# Tuning a nanobody against a plant kinase

The target is a protein-serine/threonine kinase from Petrosaviidae, possibly just one domain of it, and the binder is a 117-residue nanobody. Every structure and binding outcome here is computed, not measured. Residues are numbered sequentially along each chain, not by an antibody scheme.

Target sequence: MAAHLQRAKKVAAEEVQRWGCMRQTGVSLRYMMDFGARPPERHLLLSAQFLHKELAIRIARRALELDSLPFGLSAKPAILKVKHWYLDSFTDIRSFPHIKDATHELAFTNMIRMIKCAIPYF

Starting design: QVQLVESGGGLVQPGGSLRLSCAASRSVSSFFAWGWYRQAPGKERESVASHGSDGNTYYADSVKGRFTISRDNAKNTVYLQMNSLKPEDTAVYYCTTITFGASGYSWGQGTQVTVSS

Structure prediction before any mutation:
């Protein structure tokens, strides 16, 4: 049980490391989450497709940044709790199906809203 | 796993109406979208109408003004009211939900709608 959970967490960490090191745009994670939760009417499908990839990158980066905090901060319970929220969000976004039509876009917007409500630091 | 059962399909003349129902086996409290796709013979499956958890709806241009999606939370059922039916609406109609998870989909078995004289 414990070894299985630790291995699953290690596999997720490797994926998070890969995505978190990808190139990102110059806009903030908070802005992207706000945009994804309340998208403008124009170009909804293209915007969702962009965010589907870009949010995974940005959320993974934030999780890695929390791991890099100095002075033992990365191991503090409060920091680990925030990191776990980012990892859960990363998993949710990475498992969302390819966004191919307006129904997928509507669903993606609602997923982002639910994630945003669950993570208080957005 | 949510099971979805569609009903209400059948044969109808052009200009007629049908109401499709999609009952879920249990409450889908965290769905992101719940709605209808259709697939005509030899064509790709296409989105027809959907209801988001935020209350927003989507309708394909080909059905706007003629079809209305609605939801009854107490019965865990979504409905598609189809008015002014045309032969082009002939298809198998599938109910689906999109929610968390790797596959992210649940699909019904489909219900046949045939619009002909």
């Amino acid at each position: 049980m414990a070894a299985h959970l630790q291995r699953a967490k290690k596999v997720a960490a490797e994926e998070v490391q890969r995505w978190g090191c990808m190139r990102q745009t110059g806009v903030s994670l908070r802005y992207m989450m706000d945009f994804g939760a309340r998208p403008p009417e124009r170009h909804l499908l293209l915007s969702a497709q962009f965010l589907h990839k870009e949010l995974a990158i940005r959320i993974a980066r934030r999780a890695l940044e929390l791991d890099s905090l100095p002075f033992g901060l990365s191991a503090k319970p409060a920091i680990l709790k925030v990191k776990h929220w980012y990892l859960d969000s990363f998993t949710d976004i990475r498992s969302f199906p390819h966004i191919k039509d307006a129904t997928h876009e509507l669903a993606f917007t609602n997923m982002i809203r639910m994630i945003k409500c669950a993570i208080p630091y957005f | 796993q949510v099971q979805l059962v569609e009903s209400g399909g059948g044969l109808v003349q052009p200009g007629g109406s049908l109401r499709l129902s999609c009952a879920a086996s249990r409450s889908v409290s965290s769905f992101f979208a719940w709605g209808w796709y259709r697939q005509a013979p030899g064509k790709e499956r296409e989105s027809v109408a959907s209801h988001g958890s935020d209350g927003n709806t989507y309708y394909a241009d080909s059905v706007k003004g003629r079809f209305t999606i609605s939801r009854d939370n107490a019965k865990n059922t979504v409905y598609l009211q189809m008015n002014s039916l045309k032969p082009e609406d002939t298809a198998v109609y599938y109910c689906t939900t999109i929610t968390f998870g790797a596959s992210g989909y649940s699909w019904g078995q489909g219900t046949q709608v045939t619009v002909s004289s």

The nanobody sits on a mostly helical surface. In CDR1, F32 rests on target A107, N110, M111 and M114, and A33 meets A107. Framework Y37 hydrogen-bonds to target D101, while S47 and CDR2's S50 bond to target T103. Further along CDR2, D54 forms a salt bridge with target R113, and Y58 covers target A102. From CDR3, I98 lies against target F96, T103, H104 and A107, F100 against D92, M111 and M114, and Y105 against P97 and H104.

This design is the first running best. Each candidate mutates the running best and is compared with it.

## 1. A33Y and F100Y

Binder A33 in CDR1 touches target A107, and F100 in CDR3 lies on target D92, M111 and M114. Both become tyrosine. The predicted effect on binding is strongly unfavorable, and no reliable pose emerges. A ring may be too bulky at 33, or a hydroxyl unwelcome near the methionines, but the pair cannot tell us which.

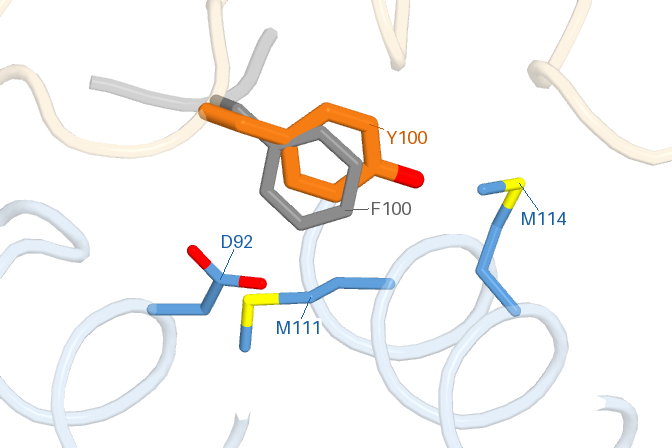
F100Y beside target D92, M111 and M114, with the old side chain gray, the new one orange and target residues blue. The close-ups each come from a single predicted structure, whose polar contacts are dashed; the description keeps to bonds found in a majority of the models.

## 2. G52F and S53A

In CDR2, G52 grazes target L106 and N110, and S53 grazes N110. With phenylalanine and alanine there, the binder is predicted to hold the target far less firmly. Again it finds no convincing placement. Putting a ring where glycine lies close to a helix is the more obvious suspect.

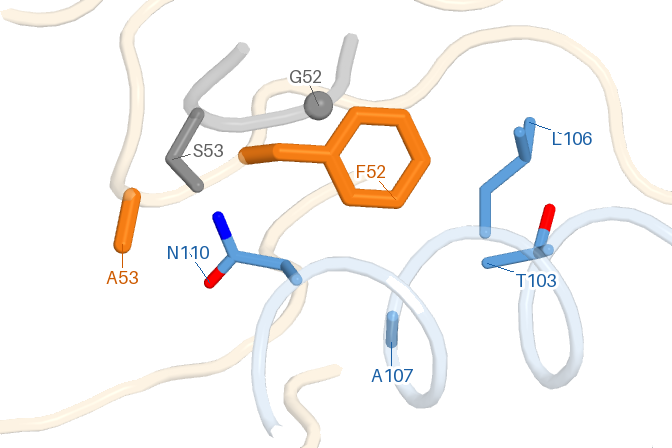
G52F and S53A with target T103, L106, A107 and N110.

## 3. F32L and N56R

Binder F32 covers target A107, N110, M111 and M114, with a backbone hydrogen bond to N110, while N56 in CDR2 only brushes target L106 and R113. The F32L/N56R variant is predicted to bind more strongly, and it becomes the running best.

L32 keeps the old contacts except M114. R56 lies along L106 and forms a salt bridge with target E105, despite the like charge of R113 nearby. Binder S53 also picks up a hydrogen bond to N110. The salt bridge is an appealing explanation, though either mutation could be responsible.

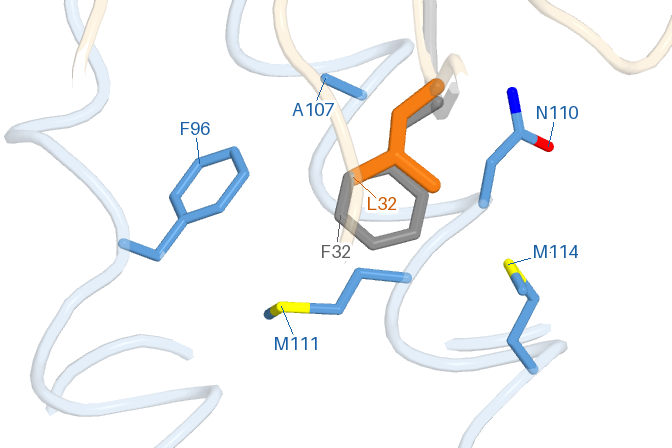
F32L with target F96, A107, N110, M111 and M114.

## 4. L32Y and S53D

Binder L32 sits on target A107, N110 and M111, and S53 hydrogen-bonds to N110. For tyrosine and aspartate at these positions, the computed outcome is a large loss.

Y32 reaches target M114 but gives up the backbone bond to N110. D53 touches N110 without bonding to it, and neighboring D54 loses its salt bridge with target R113. The ring, the extra negative charge or both may disturb this polar network.

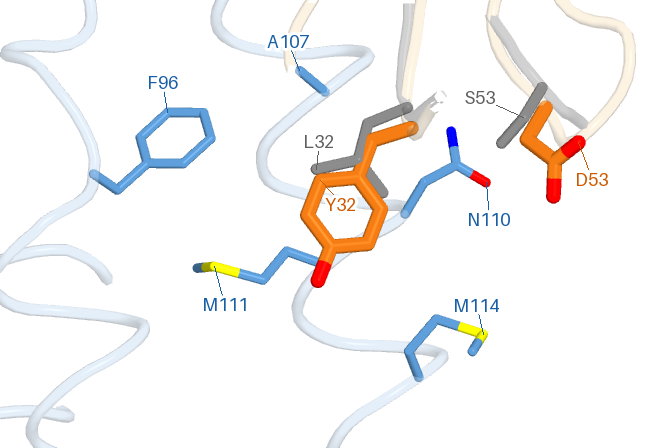
L32Y and S53D with target F96, A107, N110, M111 and M114.

## 5. Y105F

Binder Y105 in CDR3 rests against target H104 and hydrogen-bonds to it. As a result of Y105F, predicted affinity increases, and the mutation joins F32L and N56R in the running best.

The hydrogen bond is gone, but the ring now contacts target P97, T103 and H104, while binder I98 withdraws from the latter two. Removing the hydroxyl probably lets the ring settle better, which seems worth more than the bond.

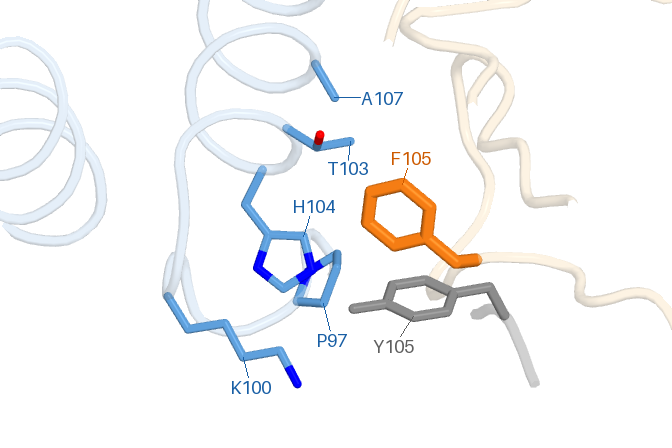
Y105F with target P97, K100, T103, H104 and A107.

## 6. R56M and I98L

Binder R56 pairs with target E105 and lies on L106, and I98 in CDR3 contacts target F96 and P97. Changing them to methionine and leucine has an unfavorable predicted effect.

L98 keeps the same partners, whereas M56 has no salt bridge and hardly reaches L106. That points toward position 56, without clearing the leucine.

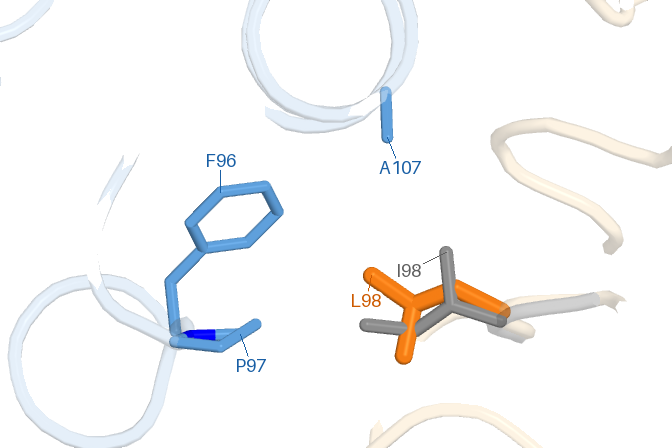
I98L with target F96, P97 and A107.

## 7. S103L

Binder S103 in CDR3 skims target S95 and P97. With S103L, the modelled grip on the target loosens.

The leucine finds no lasting partner. Binder I98 moves from target P97 toward H104 and A107, and F105 loses target T103. The mutation seems to rearrange the loop while adding no useful hydrophobic contact.

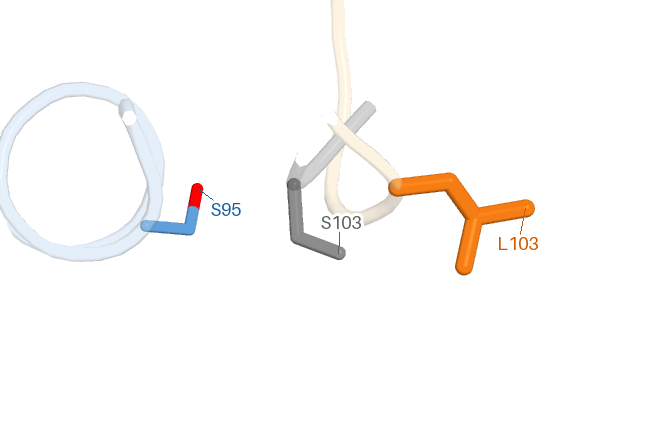
S103L with target S95.

## 8. L32G and Y58R

Binder L32 contacts target A107, N110 and M111, and Y58 in CDR2 covers target A102. The L32G/Y58R variant is expected to bind much less strongly.

R58 looks productive, touching target L44, A102 and L106 and forming a salt bridge with E105. G32, however, keeps only a faint contact with A107. The missing leucine may outweigh anything the arginine adds.

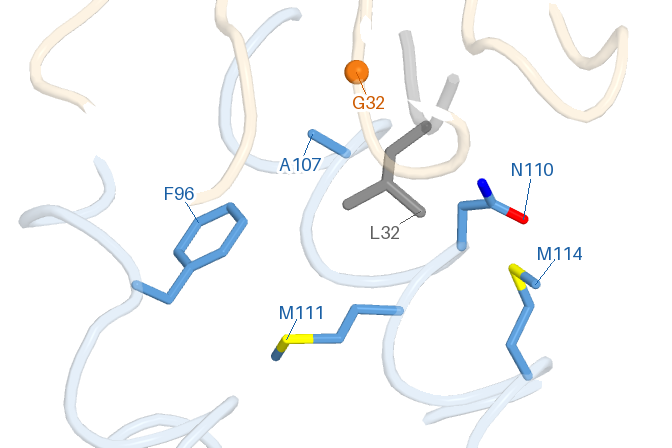
L32G with target F96, A107, N110, M111 and M114.

## 9. S53G

In the running best, binder S53 makes only light contact with target N110. The predicted outcome of S53G is a loss.

Glycine brushes N110 too, so local contacts explain little. Farther away, binder I98 and F105 lose target P97, and F100 loses I115. A more flexible CDR2 might change how the whole binder sits.

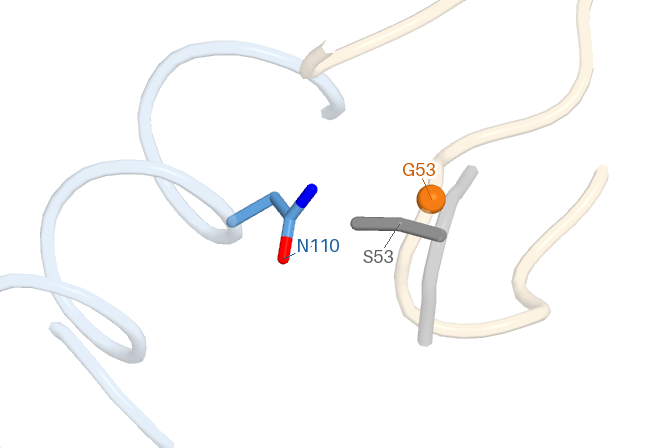
S53G with target N110.

## 10. R56K and I98P

Binder R56 engages target E105 and L106, and I98 rests on target F96 and P97. With lysine at 56 and proline at 98, computed affinity falls sharply.

The pose shifts. K56 keeps L106 but makes no salt bridge despite its charge, and P98 lies on target T103, H104 and A107. Proline may reshape CDR3, so lysine cannot be judged alone.

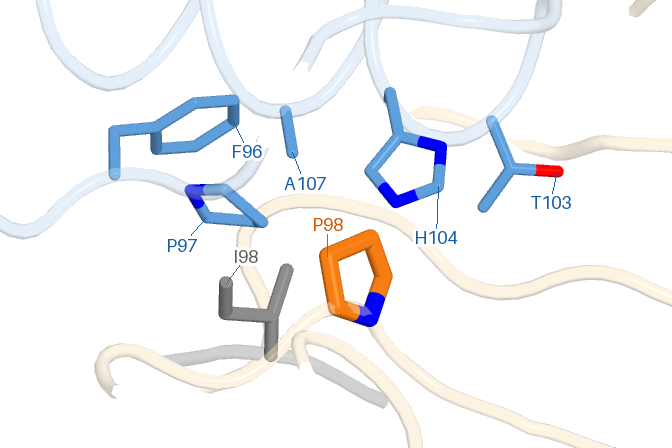
I98P with target F96, P97, T103, H104 and A107.

## 11. S50N and D54R

In CDR2, S50 hydrogen-bonds to target T103, and D54 contacts target N110 and pairs with R113. The predicted effect of S50N with D54R is strongly unfavorable, and no dependable pose results. Arginine would face the positive R113 where aspartate attracted it, and asparagine may crowd T103. Either could be enough.

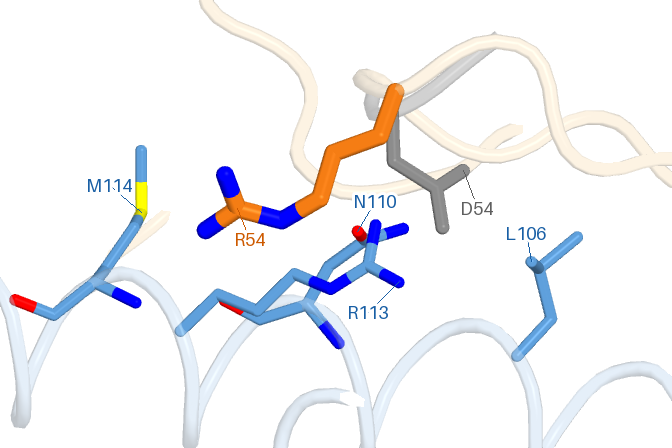
D54R, overlaid on the earlier design's pose, with target L106, N110, R113 and M114.

## 12. A33T and F105L

Binder A33 touches target A107, and F105 spans target P97, T103 and H104. With A33T and F105L, the binder is predicted to hold on less firmly.

T33 still meets A107, but L105 retains only H104, and binder I98 leaves target F96 and P97. Leucine probably covers too little of the ring's surface, though the threonine may contribute.

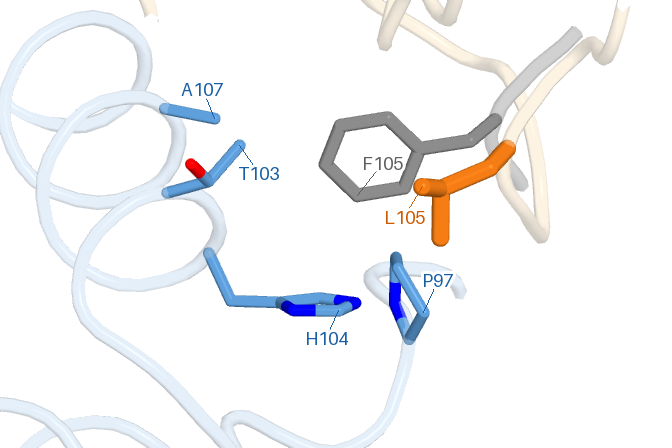
F105L with target P97, T103, H104 and A107.

## 13. G52F

Binder G52, in faint contact with target L106 and N110, now becomes phenylalanine on its own. The variant is predicted to bind far less strongly.

The ring contacts target T103, L106 and A107, but binder L32 loses its backbone bond to N110, A33 loses A107, and S50 no longer packs against T103. It appears to act as a wedge, which could also account for candidate 2.

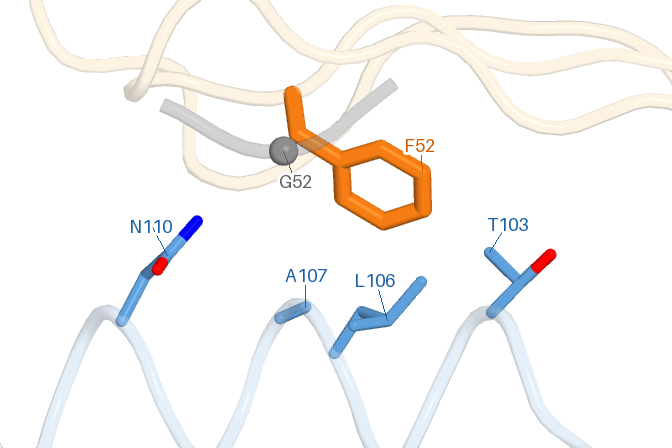
G52F with target T103, L106, A107 and N110.

## 14. S50L and D54Y

Binder S50 bonds to target T103, and D54 pairs with target R113. For leucine and tyrosine here, the modelled outcome is a large loss.

L50 touches target T103 and L106, and Y54 spreads over N110, R113 and M114, but the hydrogen bond and salt bridge are gone. Extra bulk seems a poor trade for those polar interactions, although the blame cannot be divided.

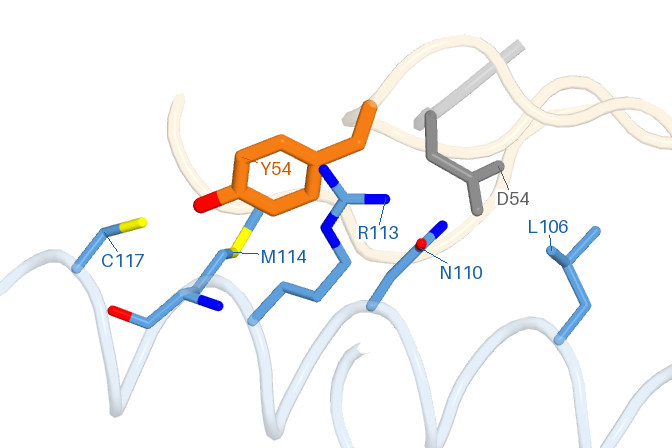
D54Y with target L106, N110, R113, M114 and C117.

## 15. L32G

Binder L32 lies on target A107, N110 and M111 and bonds to N110 through its backbone. As a result of L32G alone, predicted affinity drops steeply.

The backbone bond survives, but the side-chain packing disappears, and binder D54 loses its salt bridge with target R113. The leucine's bulk likely helps seat the binder. Its removal could explain candidate 8, leaving Y58R undecided.

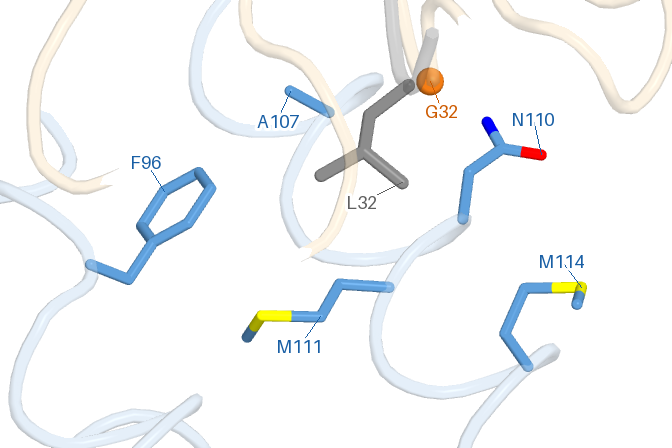
L32G with target F96, A107, N110, M111 and M114.

## 16. F105T

Binder F105 covers target P97, T103 and H104. The computed effect of F105T on binding is unfavorable.

Threonine only skims P97, and binder I98 slides toward target H104 and A107. As with leucine, a smaller side chain seems unable to replace the flat ring.

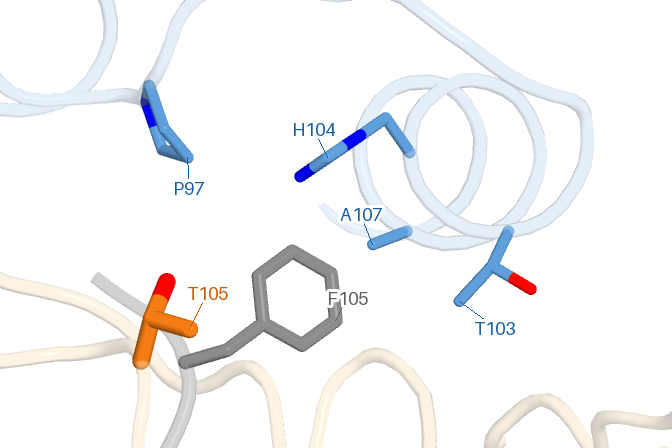
F105T with target P97, T103, H104 and A107.

## 17. A33I and F100M

Binder A33 meets target A107, while F100 lies on target D92, M111, M114 and I115. With A33I and F100M, the binder is predicted to hold about as firmly, and the running best is unchanged.

I33 extends to target T103 and L106, M100 keeps the ring's partners, and binder F105 loses T103. Both mutations may be tolerated, or their effects may cancel.

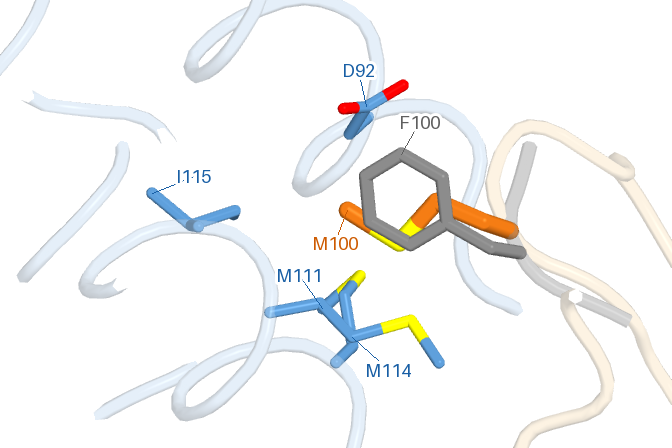
F100M with target D92, M111, M114 and I115.

## 18. F100M

Here only binder F100 changes, at its site on target D92, M111, M114 and I115. The F100M variant is expected to bind about as strongly, and it is not carried forward.

Methionine reaches the same residues, suggesting that nonpolar bulk matters here more than aromaticity. It also implies that A33I was roughly neutral in candidate 17.

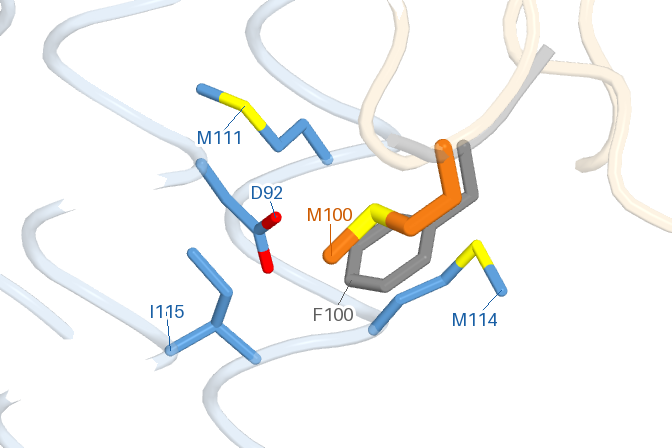
F100M with target D92, M111, M114 and I115.

## 19. S30A and S50D

Binder S30 in CDR1 grazes target M114, and S50 bonds to target T103. The predicted outcome of S30A with S50D is a large loss, with no trustworthy pose. Burying a charge against T103 is the likelier cause, since position 30 is peripheral, but neither mutation is tested alone.

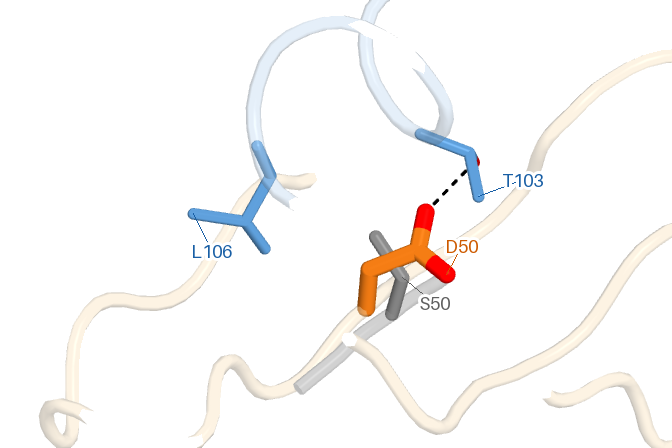
S50D with target T103 and L106.

## The best design and what the target wants

The overall best is candidate 5, carrying F32L, N56R and Y105F. It is predicted to bind much better than the start, with moderate confidence in the modelled interface.

Final design: QVQLVESGGGLVQPGGSLRLSCAASRSVSSFLAWGWYRQAPGKERESVASHGSDGRTYYADSVKGRFTISRDNAKNTVYLQMNSLKPEDTAVYYCTTITFGASGFSWGQGTQVTVSS

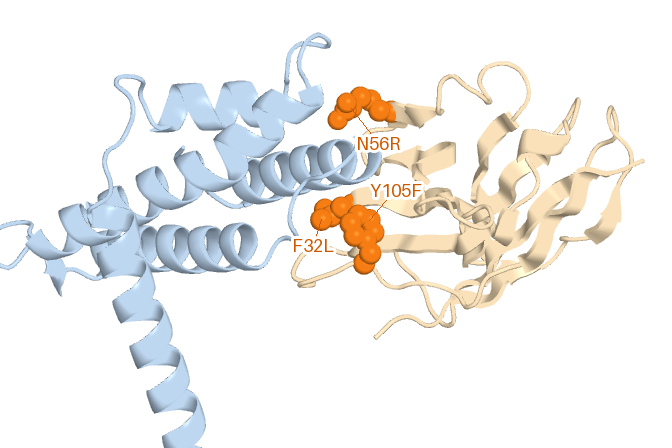
The final complex, with the target pale blue, the binder pale orange and side chains that differ from the start as orange spheres.

The predictions favor well-fitted nonpolar side chains at several binder positions. Leucine at 32 covers target A107, N110 and M111, and phenylalanine or methionine at 100 meets target M111, M114 and I115. Isoleucine at 98 rests on target F96 and P97. At binder 105, against target P97, T103 and H104, phenylalanine does best of the residues tried.

They also favor keeping the polar contacts: binder Y37 with target D101, S47 and S50 with target T103, D54 with target R113, and R56 with target E105. The support is less direct, since Y37 and S47 are never mutated and the others change only in pairs.

The changes the predictions most clearly discourage are a ring in place of binder G52, glycine at 32 or 53, leucine at 103 and threonine at 105. Candidates that replace S50 or D54 all fare much worse too. On this target, added contacts seem to help only if the existing packing and charge pairs largely stay in place.